Reshaping a helical minibinder against a Mini-ribonuclease 3-like protein

The starting design is a 93-residue minibinder that lays two helices against a Mini-ribonuclease 3-like protein from Fusobacteriaceae. Every structure here is computed, and every gain, loss or unchanged result is likewise an estimate rather than a measurement.

Target sequence: MVNIDLKDAGGLPLAYLGDAVWELTVREYFVEKGYKINTMNKKVKKLVNAKAQSVIFKSILEDLDEDYKAVARRAKNSNIKSFPRSCSIMEYREATAFEALIAAFYINGETCRIKKILENHISEGEK

Starting binder sequence: SGEKAYYKELLAMLRLEVIARAMDTLKFLLAEGKGGGDDDDDDADTKFVRKIIKVLKDRFDEYLKEYKALRASRDDDDDDDDDARKAKKKKSS

The predicted pose of the binder on its target:
């Protein structure tokens, strides 16, 4: 509907959007699986956090085309004032880059790609 | 079929909640980041955030319409016969 040019995209605004999009994607996945609320919340917390998002970011980074890599780079290099004690600064930067990528996919209408990223990560964790 | 109705309504409510939170965060960020005041014009970041908010507002209105339809349908009847037609595609939109 609204055209948004990713070349103009600021990394932190994208990350704020991507935070919401990723959480929604994860919650939708578990709702569809039929988990009870308390079990679902535990599973969501394992995927909606900086450490998990850092891992997923590294797993998808090399397969991105250059426009998406540039989005990730800008977000990773953003001016961060503080971050939670539960992760390192590098994990936080990588999670920010991940969220910016999720936002970029969402803006470009690639919501199936977001779902596949989640599904692939879950299946690899179950090895 | 009651579990499918619960799942659809829960999903619609989650969509509304998450999108509203994202819009509020971006509006707050926009107001705080622009505190400098001369923003008629824009830097690219301000224009970009406004575009995101517009996309989210349109999406919120769409989800709200869907949620209201689900509530109205649940109150009036049971429509067992069309469960397969509409349920499974909501995720990929």
């Amino acid at each position: 509907m609204v055209n948004i040019d990713l070349k103009d995209a600021g990394g932190l605004p994208l990350a704020y959007l991507g935070d919401a999009v990723w959480e929604l994607t994860v919650r939708e996945y578990f709702v569809e699986k039929g988990y009870k609320i308390n079990t679902m919340n535990k599973k969501v917390k394992k995927l909606v956090n900086a450490k998990a998002q850092s891992v997923i970011f590294k797993s998808i980074l090399e397969d991105l085309d250059e426009d998406y890599k540039a989005v990730a780079r800008r977000a990773k290099n953003s001016n961060i004032k503080s971050f939670p004690r539960s992760c390192s600064i590098m994990e936080y930067r990588e999670a920010t880059a991940f969220e910016a990528l999720i936002a970029a996919f969402y803006i470009n209408g690639e919501t199936c790609r977001i779902k596949k990223i989640l599904e692939n990560h879950i299946s690899e964790g179950e090895k | 079929s009651g579990e499918k109705a619960y799942y659809k309504e829960l999903l619609a409510m989650l969509r509304l909640e998450v999108i509203a939170r994202a819009m509020d965060t971006l509006k707050f960020l926009l107001a705080e980041g622009k505190g400098g005041g001369d923003d008629d014009d824009d830097d690219a970041d301000t224009k970009f955030v406004r575009k995101i908010i517009k996309v989210l507002k349109d999406r919120f209105d769409e989800y709200l319409k869907e949620y209201k339809a689900l509530r109205a349908s649940r109150d009036d009847d049971d429509d067992d016969d069309d469960d397969a037609r509409k349920a499974k595609k909501k995720k990929s939109s």

The binder's first helix follows the target from Val31 back to Tyr16, making mostly nonpolar contacts, with salt bridges from binder Arg15 to target Glu28 and binder Arg21 to target Glu23. The second helix covers the target's N-terminal stretch, Pro13 and Leu17, and its Arg59 hydrogen bonds to target Tyr106. Each variant is built on the best design so far, the template, and substitutions are always in the binder.

Introduced together into this binder, Tyr7 to Lys, Gly33 to Tyr and Val55 to Met are a large improvement for predicted binding. Val55 reached only target Val2, whereas the longer, flexible methionine also gathers in Ile4, Leu17, Tyr106 and Ile107. Lys7 keeps the contact with target Val31 and adds a hydrogen bond to the backbone of Glu32, while Tyr33 finds no steady partner. Filling that hydrophobic patch is a plausible source of the gain, though no substitution is tested alone. All three enter the template.

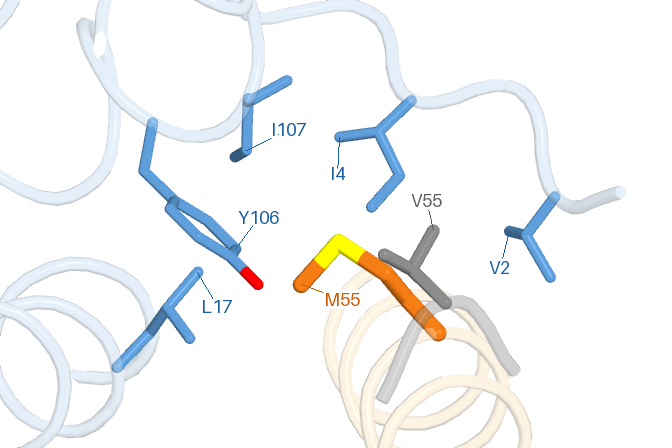
Val55 to Met beside target Val2, Ile4, Leu17, Tyr106 and Ile107, with the old side chain gray, the new one orange and target residues blue. Throughout, dashed lines are the polar contacts of just the one model drawn; some don't hold up in repeat predictions, and the text doesn't count them.

The combination of Leu10 to Phe, Leu11 to Asp and Leu56 to Asn appears, in the prediction, to impair binding severely. The leucines had rested against target Val31, Glu28 and Leu17, and the variant cannot be placed reliably. Asp11 would put a negative charge beside target Glu28, and Asn56 a polar amide against target Leu17; either could be costly.

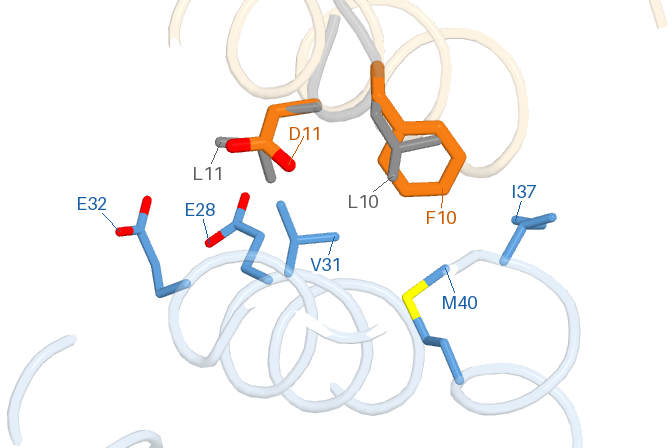
Leu11 to Asp and Leu10 to Phe, laid onto the earlier pose, near target Glu28, Val31, Glu32, Ile37 and Met40.

Our model estimates that Glu3 to His, Lys7 to His and Leu10 to Tyr together leave binding about the same. Tyr10 extends beyond target Val31 to Ile37 and Met40, His7 hydrogen bonds to the backbone of target Val31 instead of Glu32, and position 3 stays out of contact. Binder Leu11 loses target Val31, so this may be largely an exchange of contacts. The template stays as it is.

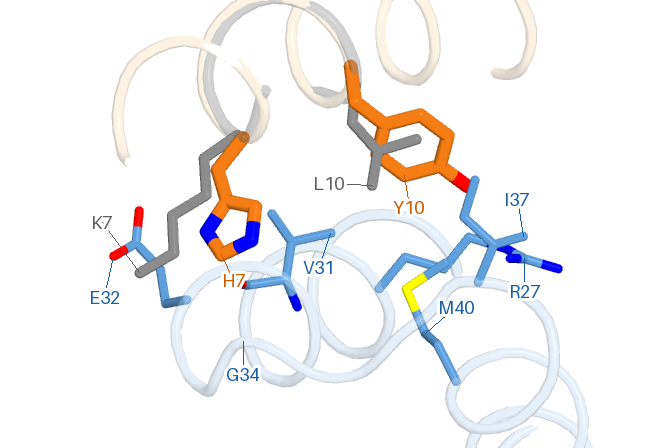
Leu10 to Tyr and Lys7 to His near target Arg27, Val31, Glu32, Gly34, Ile37 and Met40.

It seems that Leu29 to Phe, placed in the template, is inconsequential for predicted binding. The ring lies against target Pro13 and Tyr16 just as the leucine did, so the extra bulk finds no new partner. We keep the leucine.

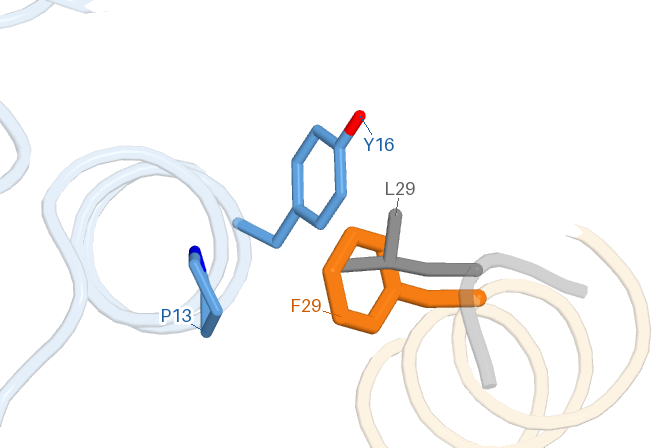
Leu29 to Phe against target Pro13 and Tyr16.

Introduced into the binder, Leu10 to Gly, Val18 to Gly and Ile52 to Tyr give an expected affinity that is badly compromised. Position 10 lets go of target Val31, position 18 only grazes target Ala20, and Tyr52 keeps target Leu17 but trades Pro13 for Ile107. Glycine both removes nonpolar surface and tends to destabilize a helix, although the tyrosine may share the blame.

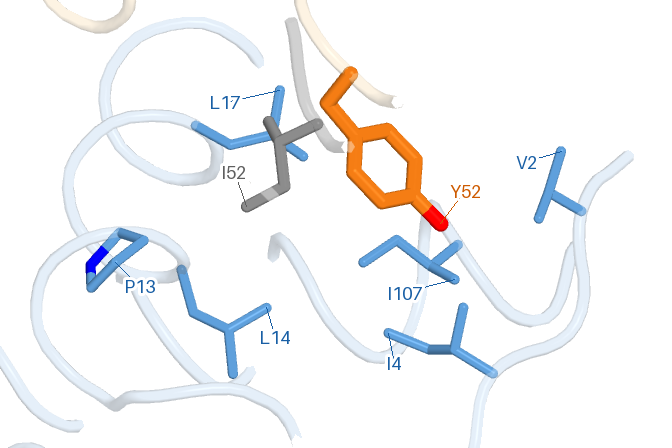
Ile52 to Tyr among target Val2, Ile4, Pro13, Leu14, Leu17 and Ile107.

Carrying Tyr6 to Lys, Leu10 to Trp and Leu11 to Val, the binder is predicted to attach about as firmly as before. Trp10 adds target Ile37 and Met40, Val11 retains target Glu28 and Val31, and Lys6 gives up a marginal contact. Again a large ring fits at position 10 without a net benefit, and the template is unchanged.

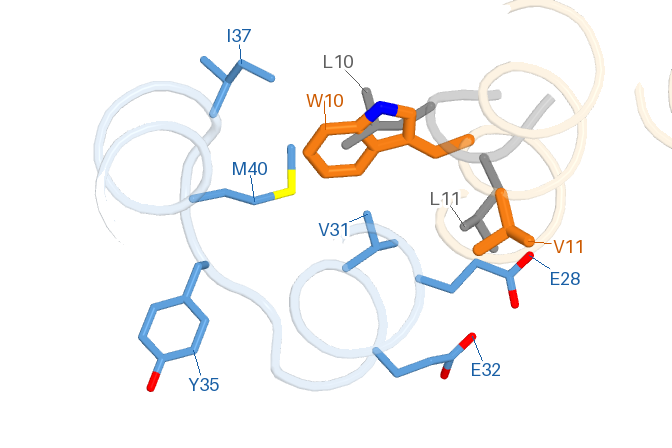
Leu10 to Trp and Leu11 to Val near target Glu28, Val31, Glu32, Tyr35, Ile37 and Met40.

In this binder, Lys54 to Gln is a neutral change for predicted binding. Glutamine settles against target Val2, which the lysine only brushed, but neither that contact nor the lost charge seems to matter much. The lysine stays.

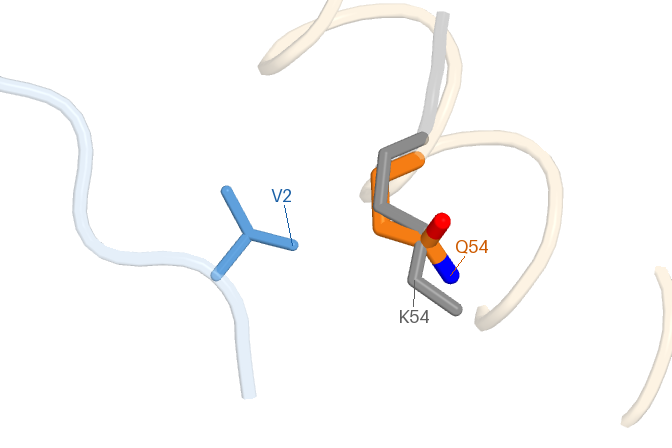
Lys54 to Gln beside target Val2.

Leu26 to His appears to improve modelled binding to the target. Histidine preserves the leucine's contacts with target Pro13 and Tyr16, reaches Leu17, and hydrogen bonds to the backbone of Pro13. Its ring can offer a flat packing face and a donor for a backbone carbonyl at once, which probably explains the advantage. Nearby, binder Val18 and Ile19 pick up target Glu23 and Leu24, respectively, while binder Ile52 loses target Leu17. His26 joins the template.

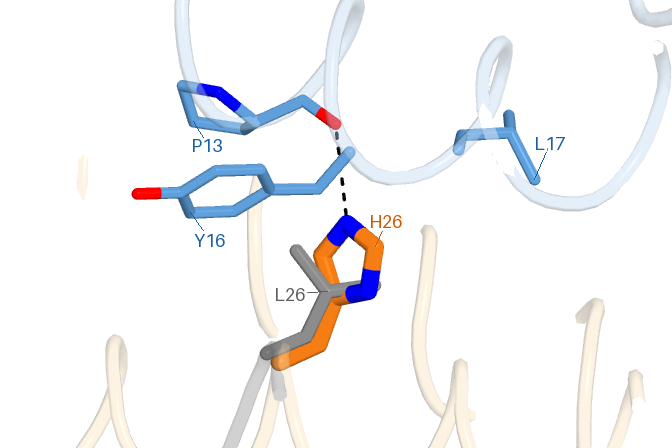
Leu26 to His with target Pro13, Tyr16 and Leu17.

Our model estimates that Phe48 to Ala does not appreciably change binding. The ring had touched target Ile4, Ala9, Pro13 and Leu14, and alanine keeps only Ala9. Its neighbors may compensate: binder Ala44 meets target Asp8, binder Asp45 hydrogen bonds to the backbone of target Gly10, and binder Ile52 regains target Leu17. The ring looks dispensable, but the template retains it.

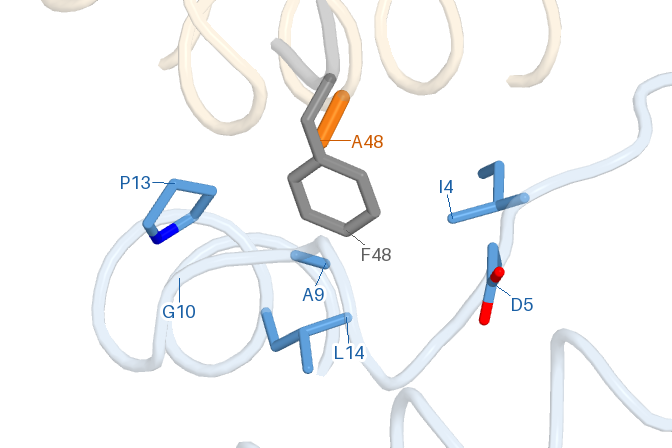
Phe48 to Ala near target Ile4, Asp5, Ala9, Gly10, Pro13 and Leu14.

It seems that Lys7 to Met, Leu29 to Met and Phe48 to Tyr, placed together in the template, are unfavorable to predicted binding. Met7 still touches target Val31 but lacks the hydrogen bond to the Glu32 backbone. Met29 keeps the leucine's partners, and Tyr48 adds target Asp8. The missing hydrogen bond is one candidate, but the contacts do not settle the cause.

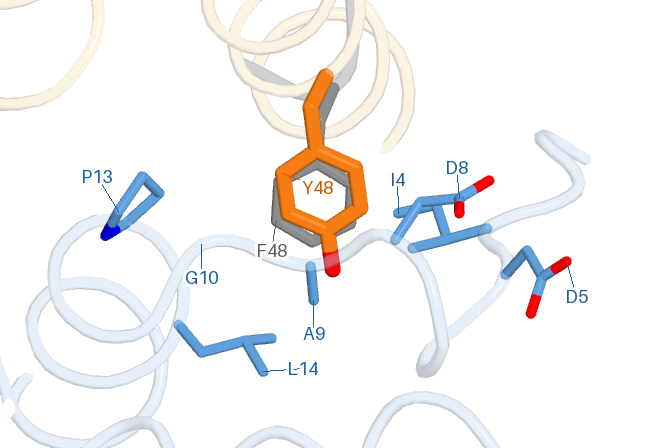
Phe48 to Tyr near target Ile4, Asp5, Asp8, Ala9, Gly10, Pro13 and Leu14.

Introduced into the binder, Leu14 to Val, Phe48 to Val and Lys54 to Arg give a computed affinity that is improved. Val14 still meets target Arg27, Val48 sits against target Asp8 and Ala9, and Arg54 makes fuller contact with target Val2. Binder Ile52 recovers target Leu17, as it did with Ala48, so removing the ring may let the second helix seat differently. Other contacts are lost, including binder Lys7 with target Val31, and the gain cannot be assigned to one substitution. All three are carried forward.

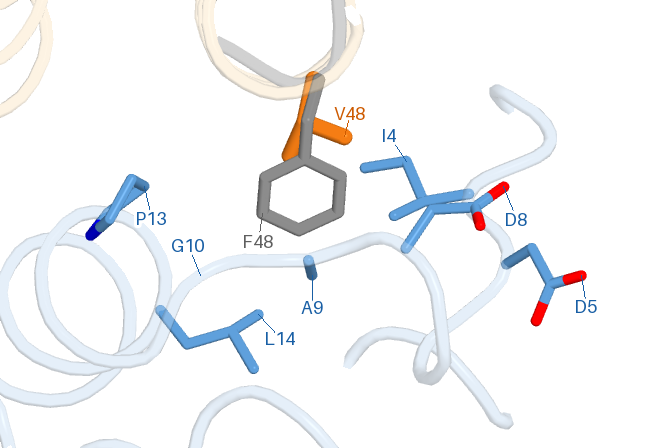
Phe48 to Val near target Ile4, Asp5, Asp8, Ala9, Gly10, Pro13 and Leu14.

Carrying Lys89 to Ala, the binder is expected to attach with much the same firmness. Neither side chain makes steady contact with the target, and we leave the lysine in place.

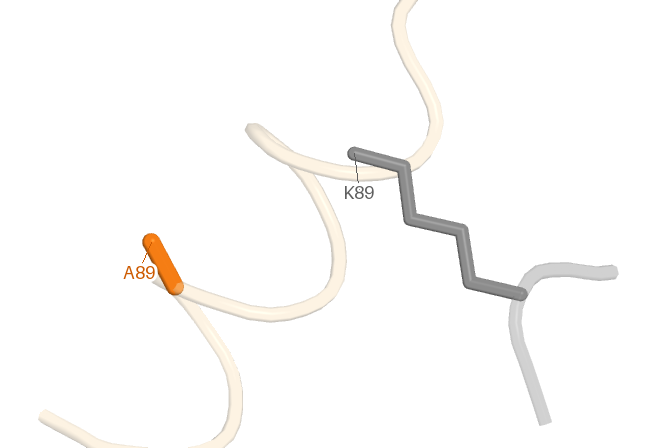
Lys89 to Ala, with the old binder laid onto the new pose and no target residue close enough to draw.

Introduced into this binder, Arg21 to Lys is a neutral change for predicted binding. The salt bridge to target Glu23 disappears, as the shorter lysine finds no steady partner. That pair apparently contributes little, as is common where water competes for the charges. The template keeps arginine.

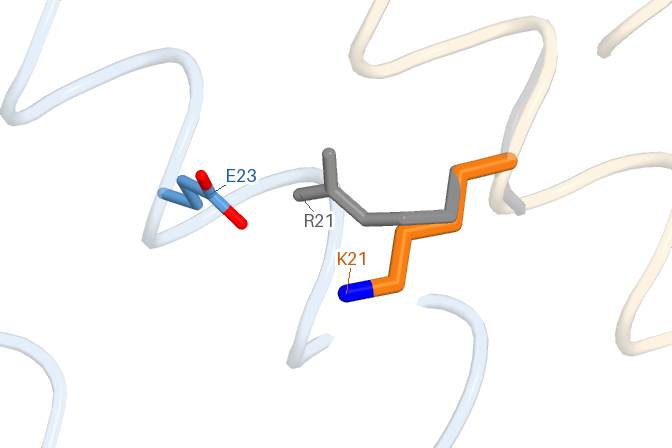
Arg21 to Lys near target Glu23.

Ser93 to Asn appears to have no real effect on modelled binding. This is the binder's C-terminal residue, free of steady target contact in either form, and the serine stays.

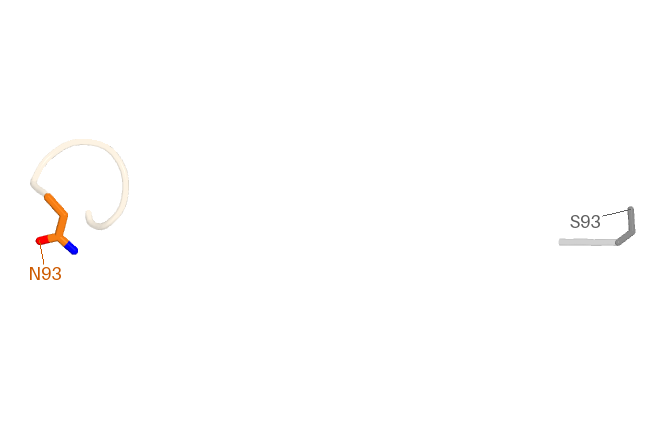
Ser93 to Asn, with the old binder laid onto the new pose and no target residue near enough to show.

Our model estimates that Arg15 to His, Ile19 to Val and Tyr33 to Phe together diminish binding. His15 still touches target Leu24, but its link to target Glu28 is now a hydrogen bond instead of a salt bridge, as suits a mostly uncharged ring. Position 19 stays marginal, and Phe33 loses the contact that Tyr33 has by now formed with target Pro13. The weaker charge pairing or that lost contact could be responsible.

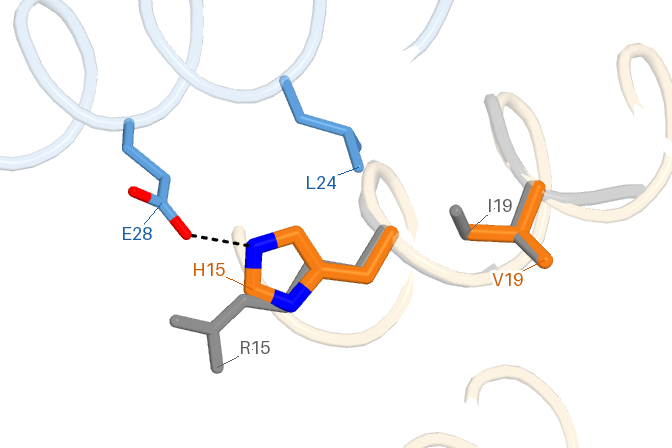
Arg15 to His and Ile19 to Val near target Leu24 and Glu28.

It seems that Leu56 to Ala, placed in the template, is unfavorable to predicted binding. Alanine is too short to reach target Leu17, and small contact gains elsewhere do not make up for it. This single substitution argues that nonpolar bulk matters here, consistent with the earlier variant containing Asn56.

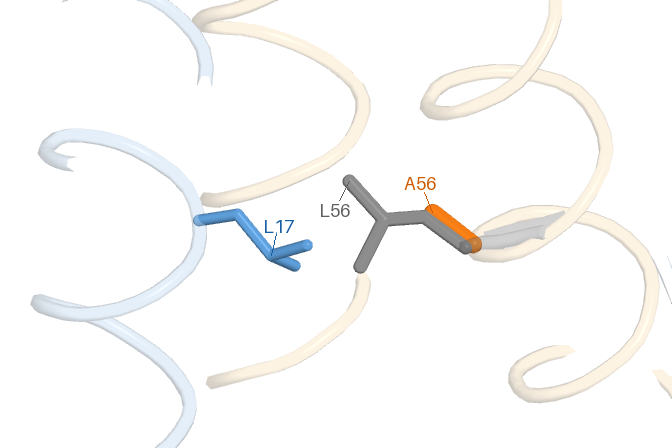
Leu56 to Ala beside target Leu17.

Introduced into the binder, Leu10 to Trp, Leu29 to Arg and Val48 to Lys give a predicted affinity that is severely compromised. No dependable arrangement of the complex emerges. Trp10 was tolerated in an earlier variant, so suspicion falls on the new charges: Arg29 replaces a leucine nestled against target Pro13 and Tyr16, and Lys48 a valine against target Asp8 and Ala9. Crowding and the cost of stripping water from a charge could both contribute.

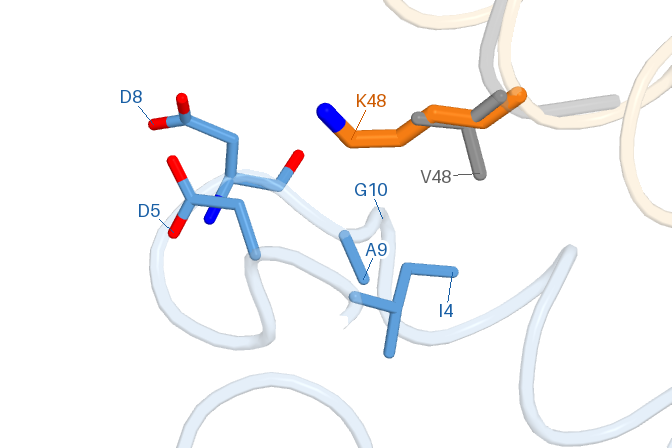
Val48 to Lys near target Ile4, Asp5, Asp8, Ala9 and Gly10.

Carrying Ala44 to Arg, the binder is predicted to attach about as firmly as the template. Arginine forms a salt bridge with target Asp8, where alanine had no steady contact. As at position 21, a salt bridge makes little difference, and the substitution is not kept.

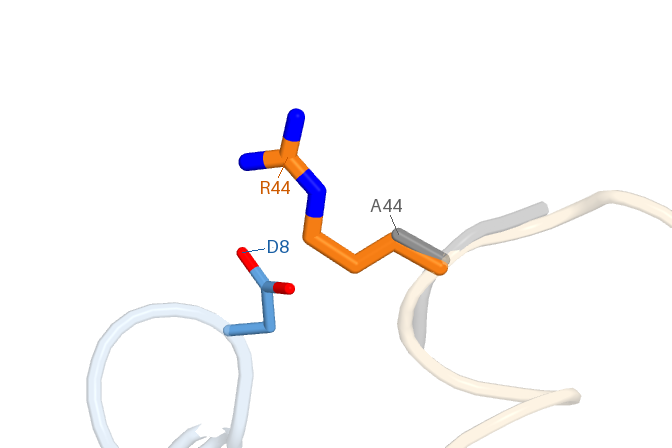
Ala44 to Arg with target Asp8.

The best design therefore carries Lys7, Val14, His26, Tyr33, Val48, Arg54 and Met55. Its interface is modelled with confidence, and its predicted binding is far better than that of the starting design.

Final binder sequence: SGEKAYKKELLAMVRLEVIARAMDTHKFLLAEYKGGGDDDDDDADTKVVRKIIRMLKDRFDEYLKEYKALRASRDDDDDDDDDARKAKKKKSS

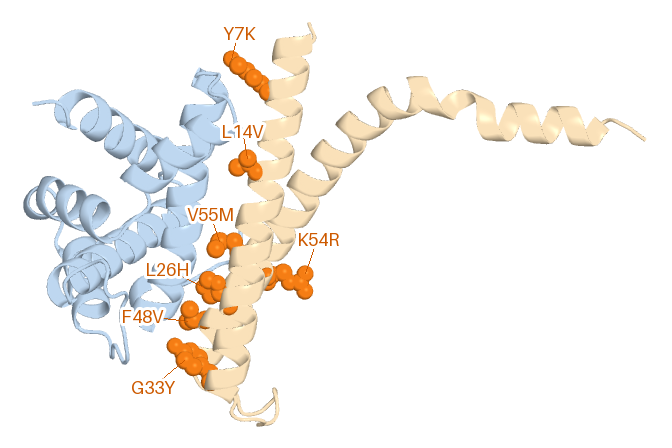
The final complex, with the target pale blue, the binder pale orange and side chains that differ from the start as orange spheres.

The predictions favor a binder that covers the target's hydrophobic surface around Pro13, Tyr16 and Leu17. The clearest evidence is for histidine at binder position 26, combining packing with a backbone hydrogen bond, and for leucine rather than alanine at 56. Grouped substitutions suggest a long nonpolar side chain at 55 to reach target Val2, Tyr106 and Ile107, a hydrophobic one at 29, and a small one such as valine at 48. Along the first helix, they favor keeping nonpolar residues at binder positions 10, 11 and 18, a backbone hydrogen bond from 7, and arginine at 15 opposite target Glu28. Larger rings at 10 or 29, salt bridges from 21 or 44, and changes near the binder's C-terminus offer little predicted advantage. The things to avoid, judging from combined substitutions, are glycine in the contacting helix, an acid facing target Glu28, and charges or amides in place of the hydrophobic residues at 29, 48 and 56.